# Design review: a nanobody against a thioredoxin family protein

The target is a thioredoxin family protein from Candidatus Melainabacteria bacterium.

Target sequence: MQSIDPVEFEQIVTKTKNSKLIILDIYHDRCESCKQIEPVMEELKNDLSGNPNISFLKYDLSNPLTIYKSRKIAKELDLENLYKAQRYSGVVLFIDNNSKQVIDTLIAEYDITRYRKVIEERFKNLNS

Starting nanobody, numbered sequentially along the chain: EVQLVESGGGLVQAGGSLRLSCVASGITISSWYLAWYRQPPGNERDWVATILGSVPQYADSVKGRFTVSRDNAKNTLYLQMNSLEPEDTATYYCWDSKAHIWGQGTLVTVSS

Modelled complex:
Amino acid sequence: MQSIDPVEFEQIVTKTKNSKLIILDIYHDRCESCKQIEPVMEELKNDLSGNPNISFLKYDLSNPLTIYKSRKIAKELDLENLYKAQRYSGVVLFIDNNSKQVIDTLIAEYDITRYRKVIEERFKNLNS
Amino acid sequence: EVQLVESGGGLVQAGGSLRLSCVASGITISSWYLAWYRQPPGNERDWVATILGSVPQYADSVKGRFTVSRDNAKNTLYLQMNSLEPEDTATYYCWDSKAHIWGQGTLVTVSS
Repeated sequence: MQSIDPVEFEQIVTKTKNSKLIILDIYHDRCESCKQIEPVMEELKNDLSGNPNISFLKYDLSNPLTIYKSRKIAKELDLENLYKAQRYSGVVLFIDNNSKQVIDTLIAEYDITRYRKVIEERFKNLNS
Repeated sequence: EVQLVESGGGLVQAGGSLRLSCVASGITISSWYLAWYRQPPGNERDWVATILGSVPQYADSVKGRFTVSRDNAKNTLYLQMNSLEPEDTATYYCWDSKAHIWGQGTLVTVSS
């Protein structure tokens, strides 16, 4: 268990505030689907880490400390109400950072090509 | 075995143009995520441009001046750089999400 590093906290908040699309992984360490989603999220992060338009957040429901850390970040990003509405892990939400609206959801999805399609469609449809 | 090789850099005066190439060998270039980054002397590597699926994206500092494209038959990613400014001076790197490797880079120097 790690405490919140002030530098890491600020980096996550700054990256996310500057992004157009937030990919939110709703996670629990006893969730079977979460374990299968984990390598998909890591590959997407590795692919896209240098792209400022796309950010990754994890809402970690595993224990009170991870919930606290997750919600502290959400508060800085105006996502706290969205987080409070979430009841199930094994879900990945795609959030338009400008409107704070969920624009797509993948549930227990393990095929990275489905994630890639959602990401591409977000930017194709908004073609800015 | 798997390599990305950037080329096309050089010394150019402000206002000039260059076309960079990134040729992949040992692998077919990704259909998902291809990107150009640059590292100015003494600074961090910055994102420049991306082809994400079929959608090009650009950093605000290069929008309207740079164009990213690909030629699948030649297994090559391109960056057309027009209206170059001294601030564009950097080593330019390509990134391929399929290979998960960087090329060696190509140096672009823009003189005032």

Every structure and binding outcome described here is computed rather than measured.

## Round 1

Introducing Leu52→Arg/Ser54→Asn/Gln57→His/Ser97→Val sharply lowers predicted affinity relative to the starting design, which remains the baseline. In that design, the binder's CDR2 packs Leu52 against target Ile119 and Glu120, and hydrogen-bonds Ser54 to target Glu120 and Gln57 to target Asn51. Ser97 in CDR3 rests on target Asp47. The variant has no reliable pose, and no single substitution can be blamed.

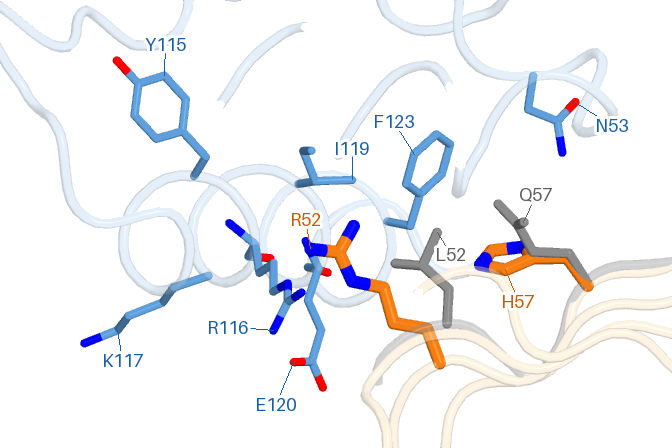
Leu52→Arg and Gln57→His, overlaid on the baseline pose near target Asn53, Ile119, Glu120 and Phe123, with old side chains gray, new ones orange and target residues blue. The close-ups each come from a single predicted structure, whose polar contacts are dashed; the discussion ignores those that don't recur across predictions.

## Round 2

Variant Trp32→Leu is predicted to be a badly compromised binder. The CDR1 tryptophan hydrogen-bonds to target Asp47 and spans two target helices, touching Leu48, Arg116 and Ile119. With leucine, no convincing complex emerges, probably because hydrophobicity alone cannot replace the broad indole ring.

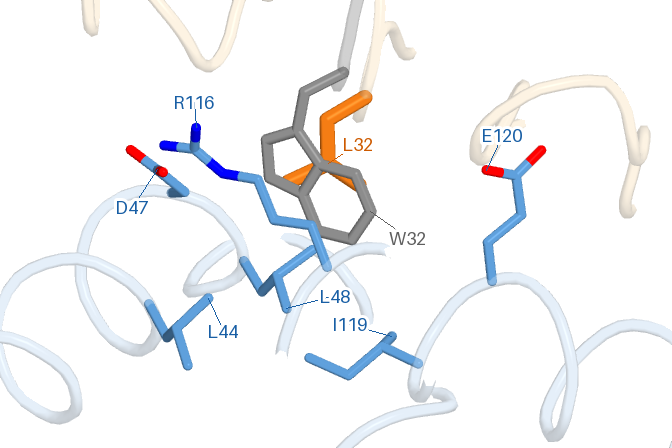
Trp32→Leu beside target Asp47, Leu48, Arg116 and Ile119.

## Round 3

The set Trp32→Tyr/Leu52→Phe/Ser54→Phe/Ser97→Asn falls far below the baseline in predicted binding. It alters both binder side chains that pack on target Ile119, removes the hydroxyl facing target Glu120 and enlarges the residue against target Asp47. The pose becomes uncertain, and these effects cannot be separated.

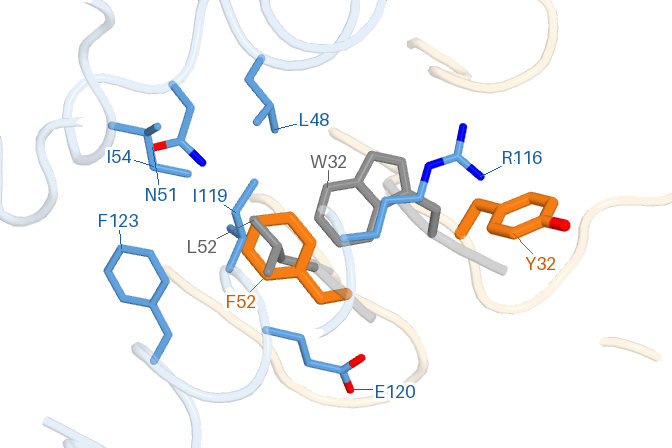
Leu52→Phe and Trp32→Tyr, overlaid on the baseline pose near target Leu48, Arg116, Ile119 and Phe123.

## Round 4

The target is expected to associate far less readily with the Leu52→Asp variant, which finds no dependable pose. A carboxylate replaces nonpolar packing on target Ile119, next to the acidic Glu120. Burying that charge is plausibly costly.

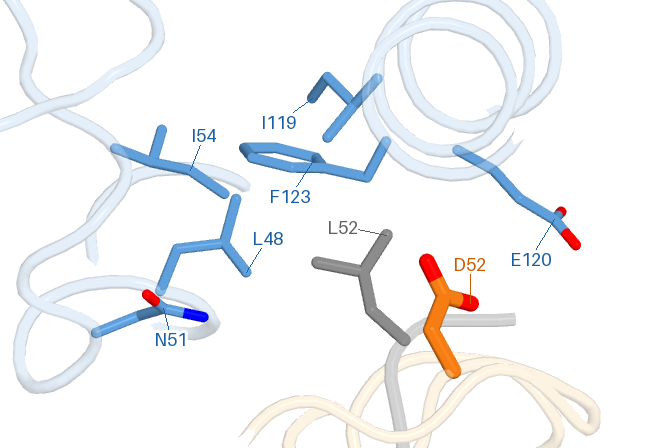
Leu52→Asp, overlaid on the baseline pose near target Ile119, Glu120 and Phe123.

## Round 5

Here is what Pro56→Phe does: it raises predicted affinity, and the variant becomes the baseline. Neither residue at this CDR2 position makes steady contact with the target, although binder Leu52 trades target Glu120 for Phe123. The contacts do not clearly explain the gain; a change in loop shape is one possibility.

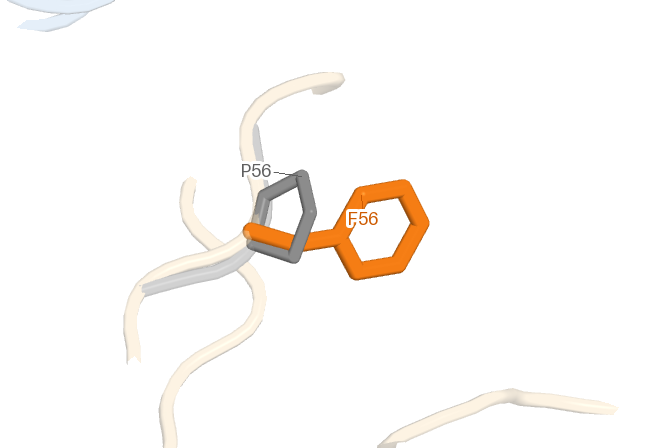
Pro56→Phe, with no target residue close enough to be drawn.

## Round 6

Introducing His100→Lys leaves predicted affinity about level, and the baseline stands. The CDR3 histidine packs on target Asn46 and hydrogen-bonds to Asp47, whereas lysine forms salt bridges with target Glu43 and Asp47. Binder Trp32 and Leu52 each lose some packing, while Trp32 reaches target Leu44. The charge suits this acidic helix, but exposed salt bridges often add little net stability.

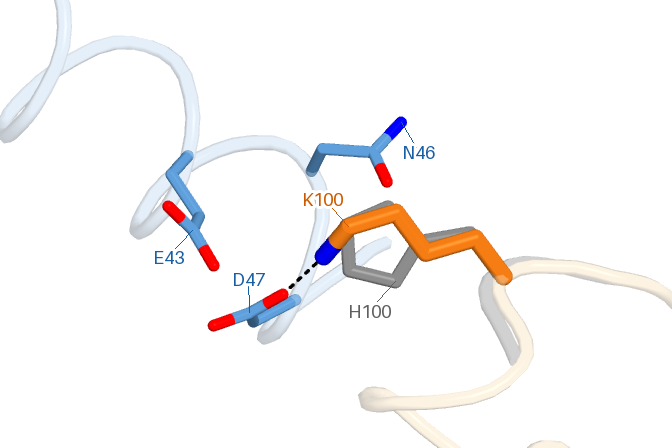
His100→Lys beside target Glu43, Asn46 and Asp47.

## Round 7

Variant Gly53→Lys is modelled as roughly equivalent to the baseline and is not kept. The CDR2 glycine only grazes target Glu120, while lysine packs against it and forms a salt bridge. Binder Leu52 also moves from target Phe123 to Glu120. The cost of desolvating and ordering the lysine may cancel the new attraction.

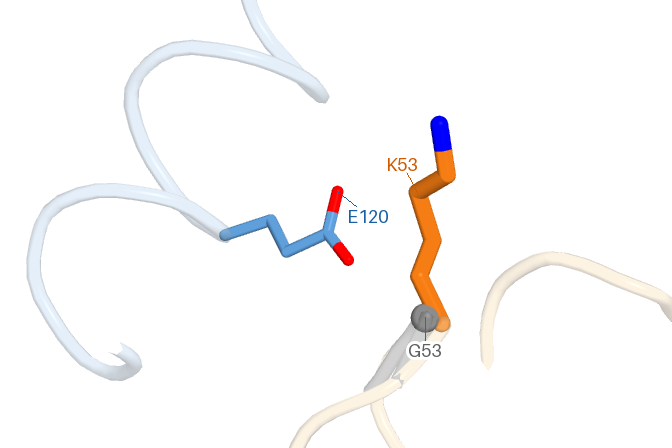
Gly53→Lys beside target Glu120.

## Round 8

Trp95→Thr underperforms the baseline in predicted binding. The CDR3 tryptophan hydrogen-bonds to the backbone of target Asp47, which the short threonine does not reach. Binder His100 loses its own hydrogen bond to Asp47 too, suggesting that the tryptophan helps hold this part of CDR3 in place.

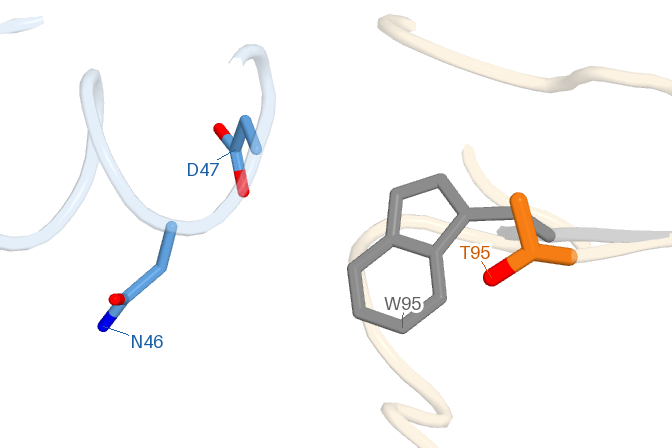
Trp95→Thr near target Asn46 and Asp47.

## Round 9

The Leu52→Pro variant is expected to bind the target far less readily, and no credible pose is found. The baseline leucine lies against target Ile119 and Phe123. Proline is probably too short to fill that space and may also distort CDR2.

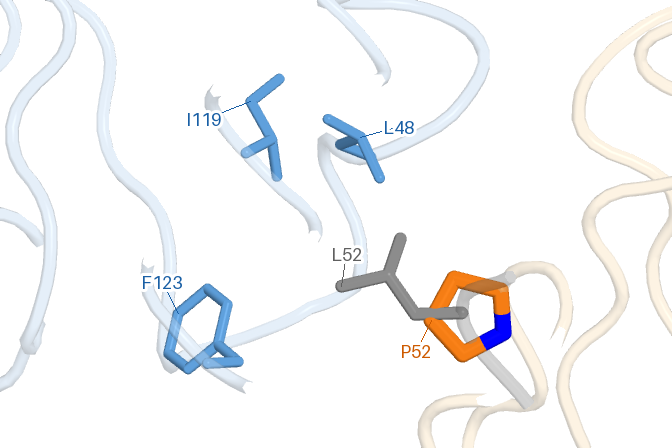
Leu52→Pro, overlaid on the baseline pose near target Leu48, Ile119 and Phe123.

## Round 10

Gln57→Leu raises predicted affinity and joins Phe56 in the baseline. This CDR2 position gives up its hydrogen bond to target Asn51 and packs on target Phe123. Binder Tyr33 and framework Tyr37 gain hydrogen bonds to the backbone of target Leu48, and Tyr37 also bonds to the backbone of target Ser49. Both the nonpolar contact and this reseating may contribute.

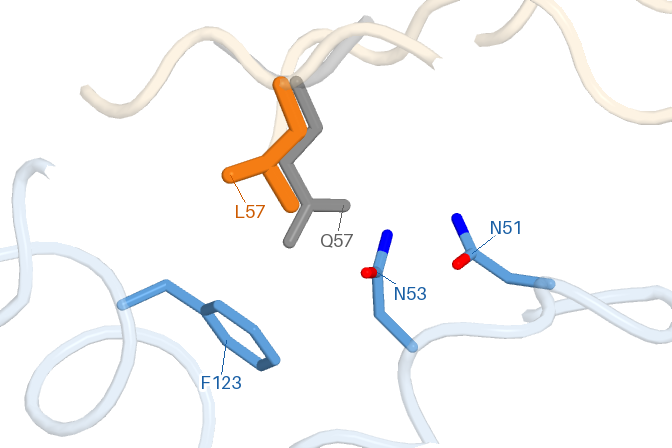
Gln57→Leu among target Asn51, Asn53 and Phe123.

## Round 11

Introducing Leu52→Phe greatly lowers predicted affinity. The ring keeps leucine's contacts with target Ile119 and Phe123 and adds Leu48 and Ile54. However, binder Tyr33 and Tyr37 lose their hydrogen bonds to the target Leu48 backbone, and framework Trp47 leaves target Asn51. The larger side chain seems to gain local packing at the expense of the overall fit.

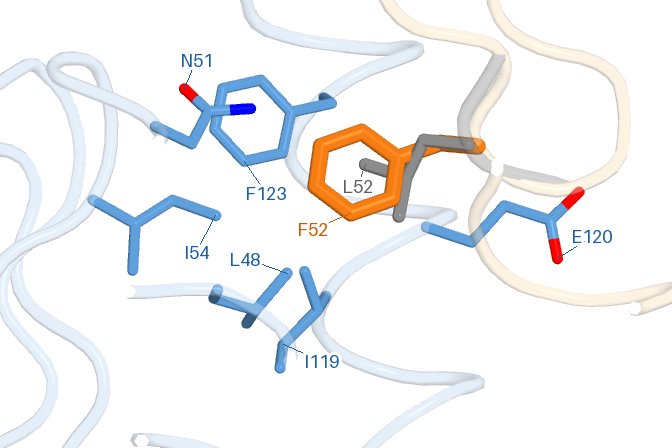
Leu52→Phe among target Leu48, Ile54, Ile119 and Phe123.

## Round 12

Variant Ser97→Asp behaves much like the baseline in the predictions and is set aside. Like serine, the aspartate packs on target Asp47. It gains a salt bridge to target Arg116 but brings its negative charge close to that of Asp47, so attraction and repulsion may balance.

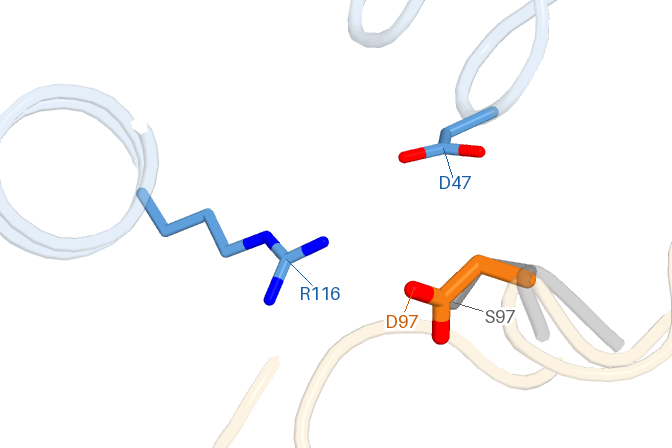
Ser97→Asp near target Asp47 and Arg116.

## Round 13

Trp32→Val ranks far below the baseline in predicted affinity. The tryptophan's packing on target Arg116 and Ile119 gives way to an unresolved pose. As with leucine, a smaller aliphatic side chain appears unable to cover this surface.

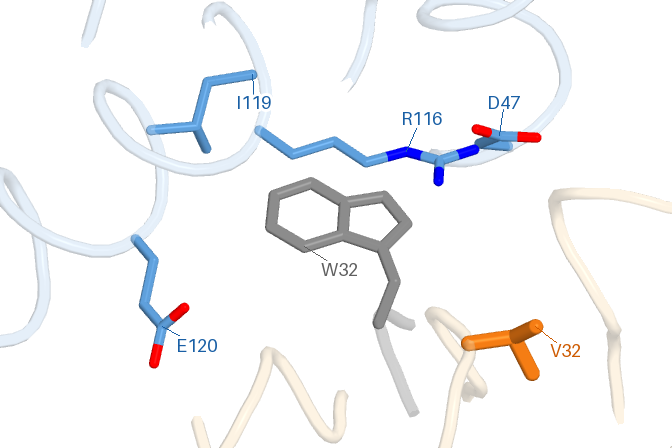
Trp32→Val, overlaid on the baseline pose near target Asp47, Arg116 and Ile119.

## Round 14

The target is expected to associate more readily with the Thr50→Ser/Ser54→His/Leu57→Ser/His100→Lys variant, which becomes the baseline. In CDR2, Ser50 only brushes target Asn51, where threonine made a hydrogen bond. Binder His54 retains only the backbone-mediated hydrogen bond with target Glu120, and Ser57 still packs on target Phe123. Binder Lys100 replaces a hydrogen bond to target Asp47 with a salt bridge.

Elsewhere, binder Tyr33 and Tyr37 exchange their bonds to the target Leu48 backbone for packing on target Asn51 and Gly50, respectively. No substitution can take individual credit, and Lys100 alone was neutral on an earlier baseline.

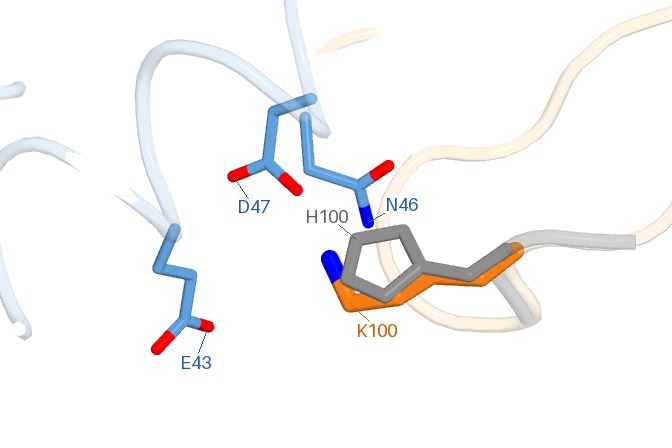
His100→Lys, one substitution of this set, beside target Glu43, Asn46 and Asp47.

## Round 15

Here is the effect of Leu52→Ala: predicted affinity drops steeply. Alanine touches target Phe123 but loses leucine's packing on Ile119 and Glu120. Binder Ser57 leaves target Phe123 to hydrogen-bond with Asn127, and binder Tyr33 and Val55 lose packing as well. A methyl group is apparently too small to keep CDR2 seated.

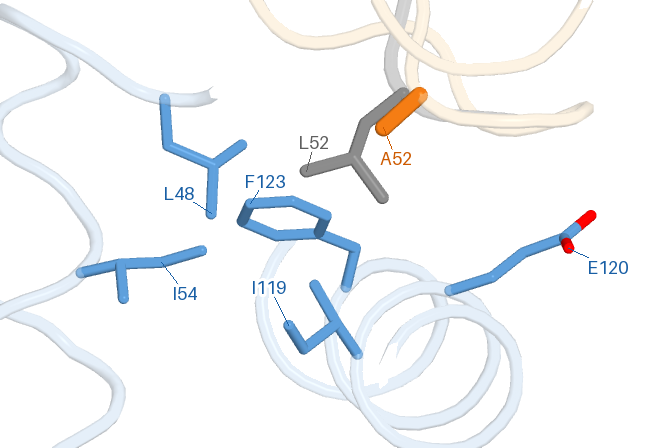
Leu52→Ala near target Ile119, Glu120 and Phe123.

## Round 16

Introducing Ser50→Thr/Val55→Ala/Ser57→Gln/Lys100→His lowers predicted affinity by a wide margin. Binder Thr50 stays at the fringe of target Asn51, while Gln57 hydrogen-bonds to Asn51 and still touches target Phe123. Binder His100 packs on target Asn46, and the Asp47 salt bridge is gone. Binder Ala55 keeps target Phe123 and Lys124 but loses Asn127, as does the backbone of binder Phe56. A looser hold around Asn127 may matter, but no substitution is isolated.

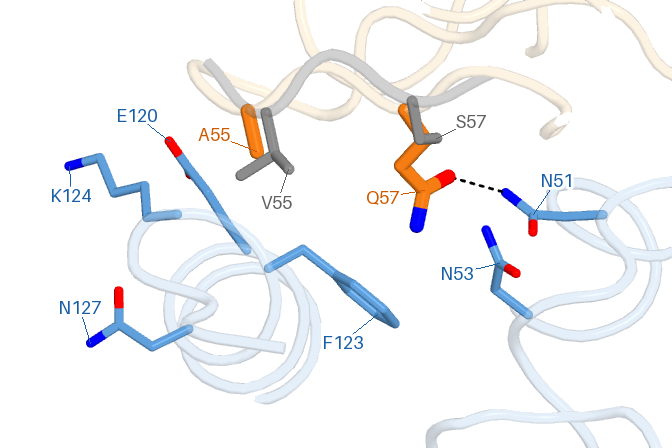
Val55→Ala and Ser57→Gln near target Asn51, Phe123, Lys124 and Asn127.

## Round 17

Variant Ser50→Pro is predicted to be a much weaker binder, with no trustworthy pose. Serine makes only marginal contact with target Asn51, so lost contacts explain little. Proline more likely disrupts the backbone at the base of CDR2.

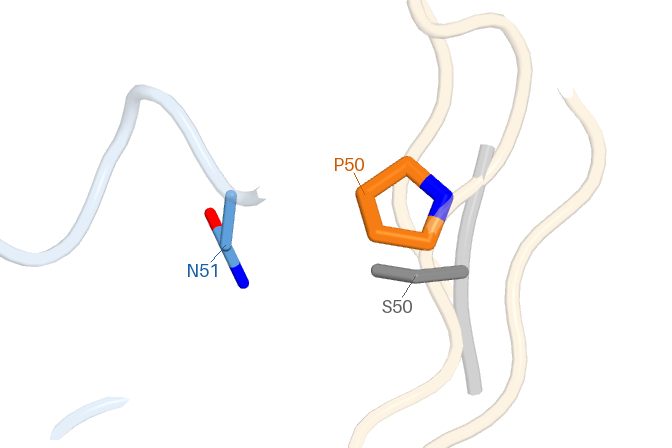
Ser50→Pro near target Asn51.

## Round 18

The set Tyr33→Ala/Leu52→Ser/Ser57→Lys/Trp95→Asp falls far short of the baseline in predicted binding and yields no settled complex. In CDR1, it removes the tyrosine that packs on target Leu48 and hydrogen-bonds to Asn51. It also gives up leucine's packing on target Ile119, puts a charge by target Phe123 and replaces the tryptophan bonded to the target Asp47 backbone. Single substitutions at binder positions 52 and 95 were already unfavorable, but each one's share here is unknown.

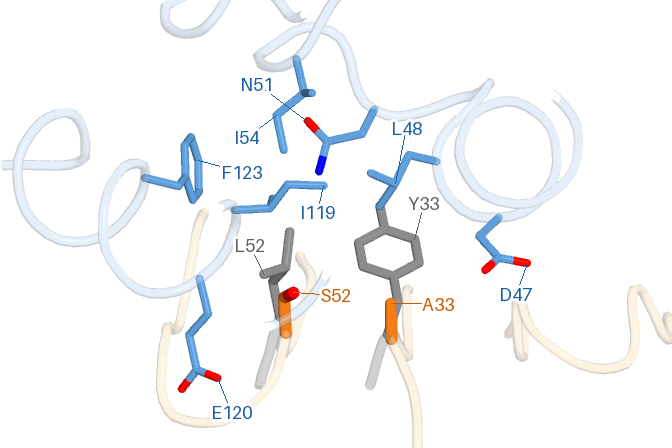
Leu52→Ser and Tyr33→Ala, overlaid on the baseline pose near target Leu48, Asn51, Ile119 and Phe123.

## The resulting design

The best design comes from round 14 and differs from the start by Thr50→Ser/Ser54→His/Pro56→Phe/Gln57→Ser/His100→Lys. It has a confidently modelled interface and is predicted to bind far better than the starting nanobody.

Final sequence: EVQLVESGGGLVQAGGSLRLSCVASGITISSWYLAWYRQPPGNERDWVASILGHVFSYADSVKGRFTVSRDNAKNTLYLQMNSLEPEDTATYYCWDSKAKIWGQGTLVTVSS

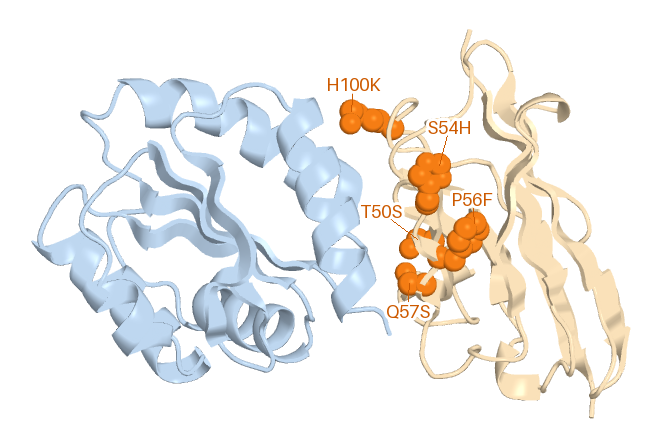
The final complex, with the target pale blue, the binder pale orange and the side chains that differ from the start as orange spheres.

## What this target wants from a binder

The predictions favor closely fitted nonpolar packing across the target helices bearing Leu48 and Ile119. Binder position 32 needs a broad ring, with tryptophan preferred to leucine or valine. Position 52 needs a medium aliphatic side chain: leucine outperforms alanine, proline, aspartate and phenylalanine. Binder Trp95 is favored for its hydrogen bond to the target Asp47 backbone.

Around this core, the best model places binder Tyr33, Tyr37 and Trp47 along the target's Gly50–Pro52 loop, and Val55 and Ser57 against target Phe123. Position 57 takes leucine or, with accompanying substitutions, serine. Phenylalanine is preferred to proline at binder position 56, although its contact with target Asn127 is through the backbone.

Charges at binder positions 53, 97 and 100 are tolerated, but their salt bridges bring no predicted gain individually. The predictions argue against shrinking either interface tryptophan at 32 or 95, resizing or charging Leu52, and placing proline at binder position 50.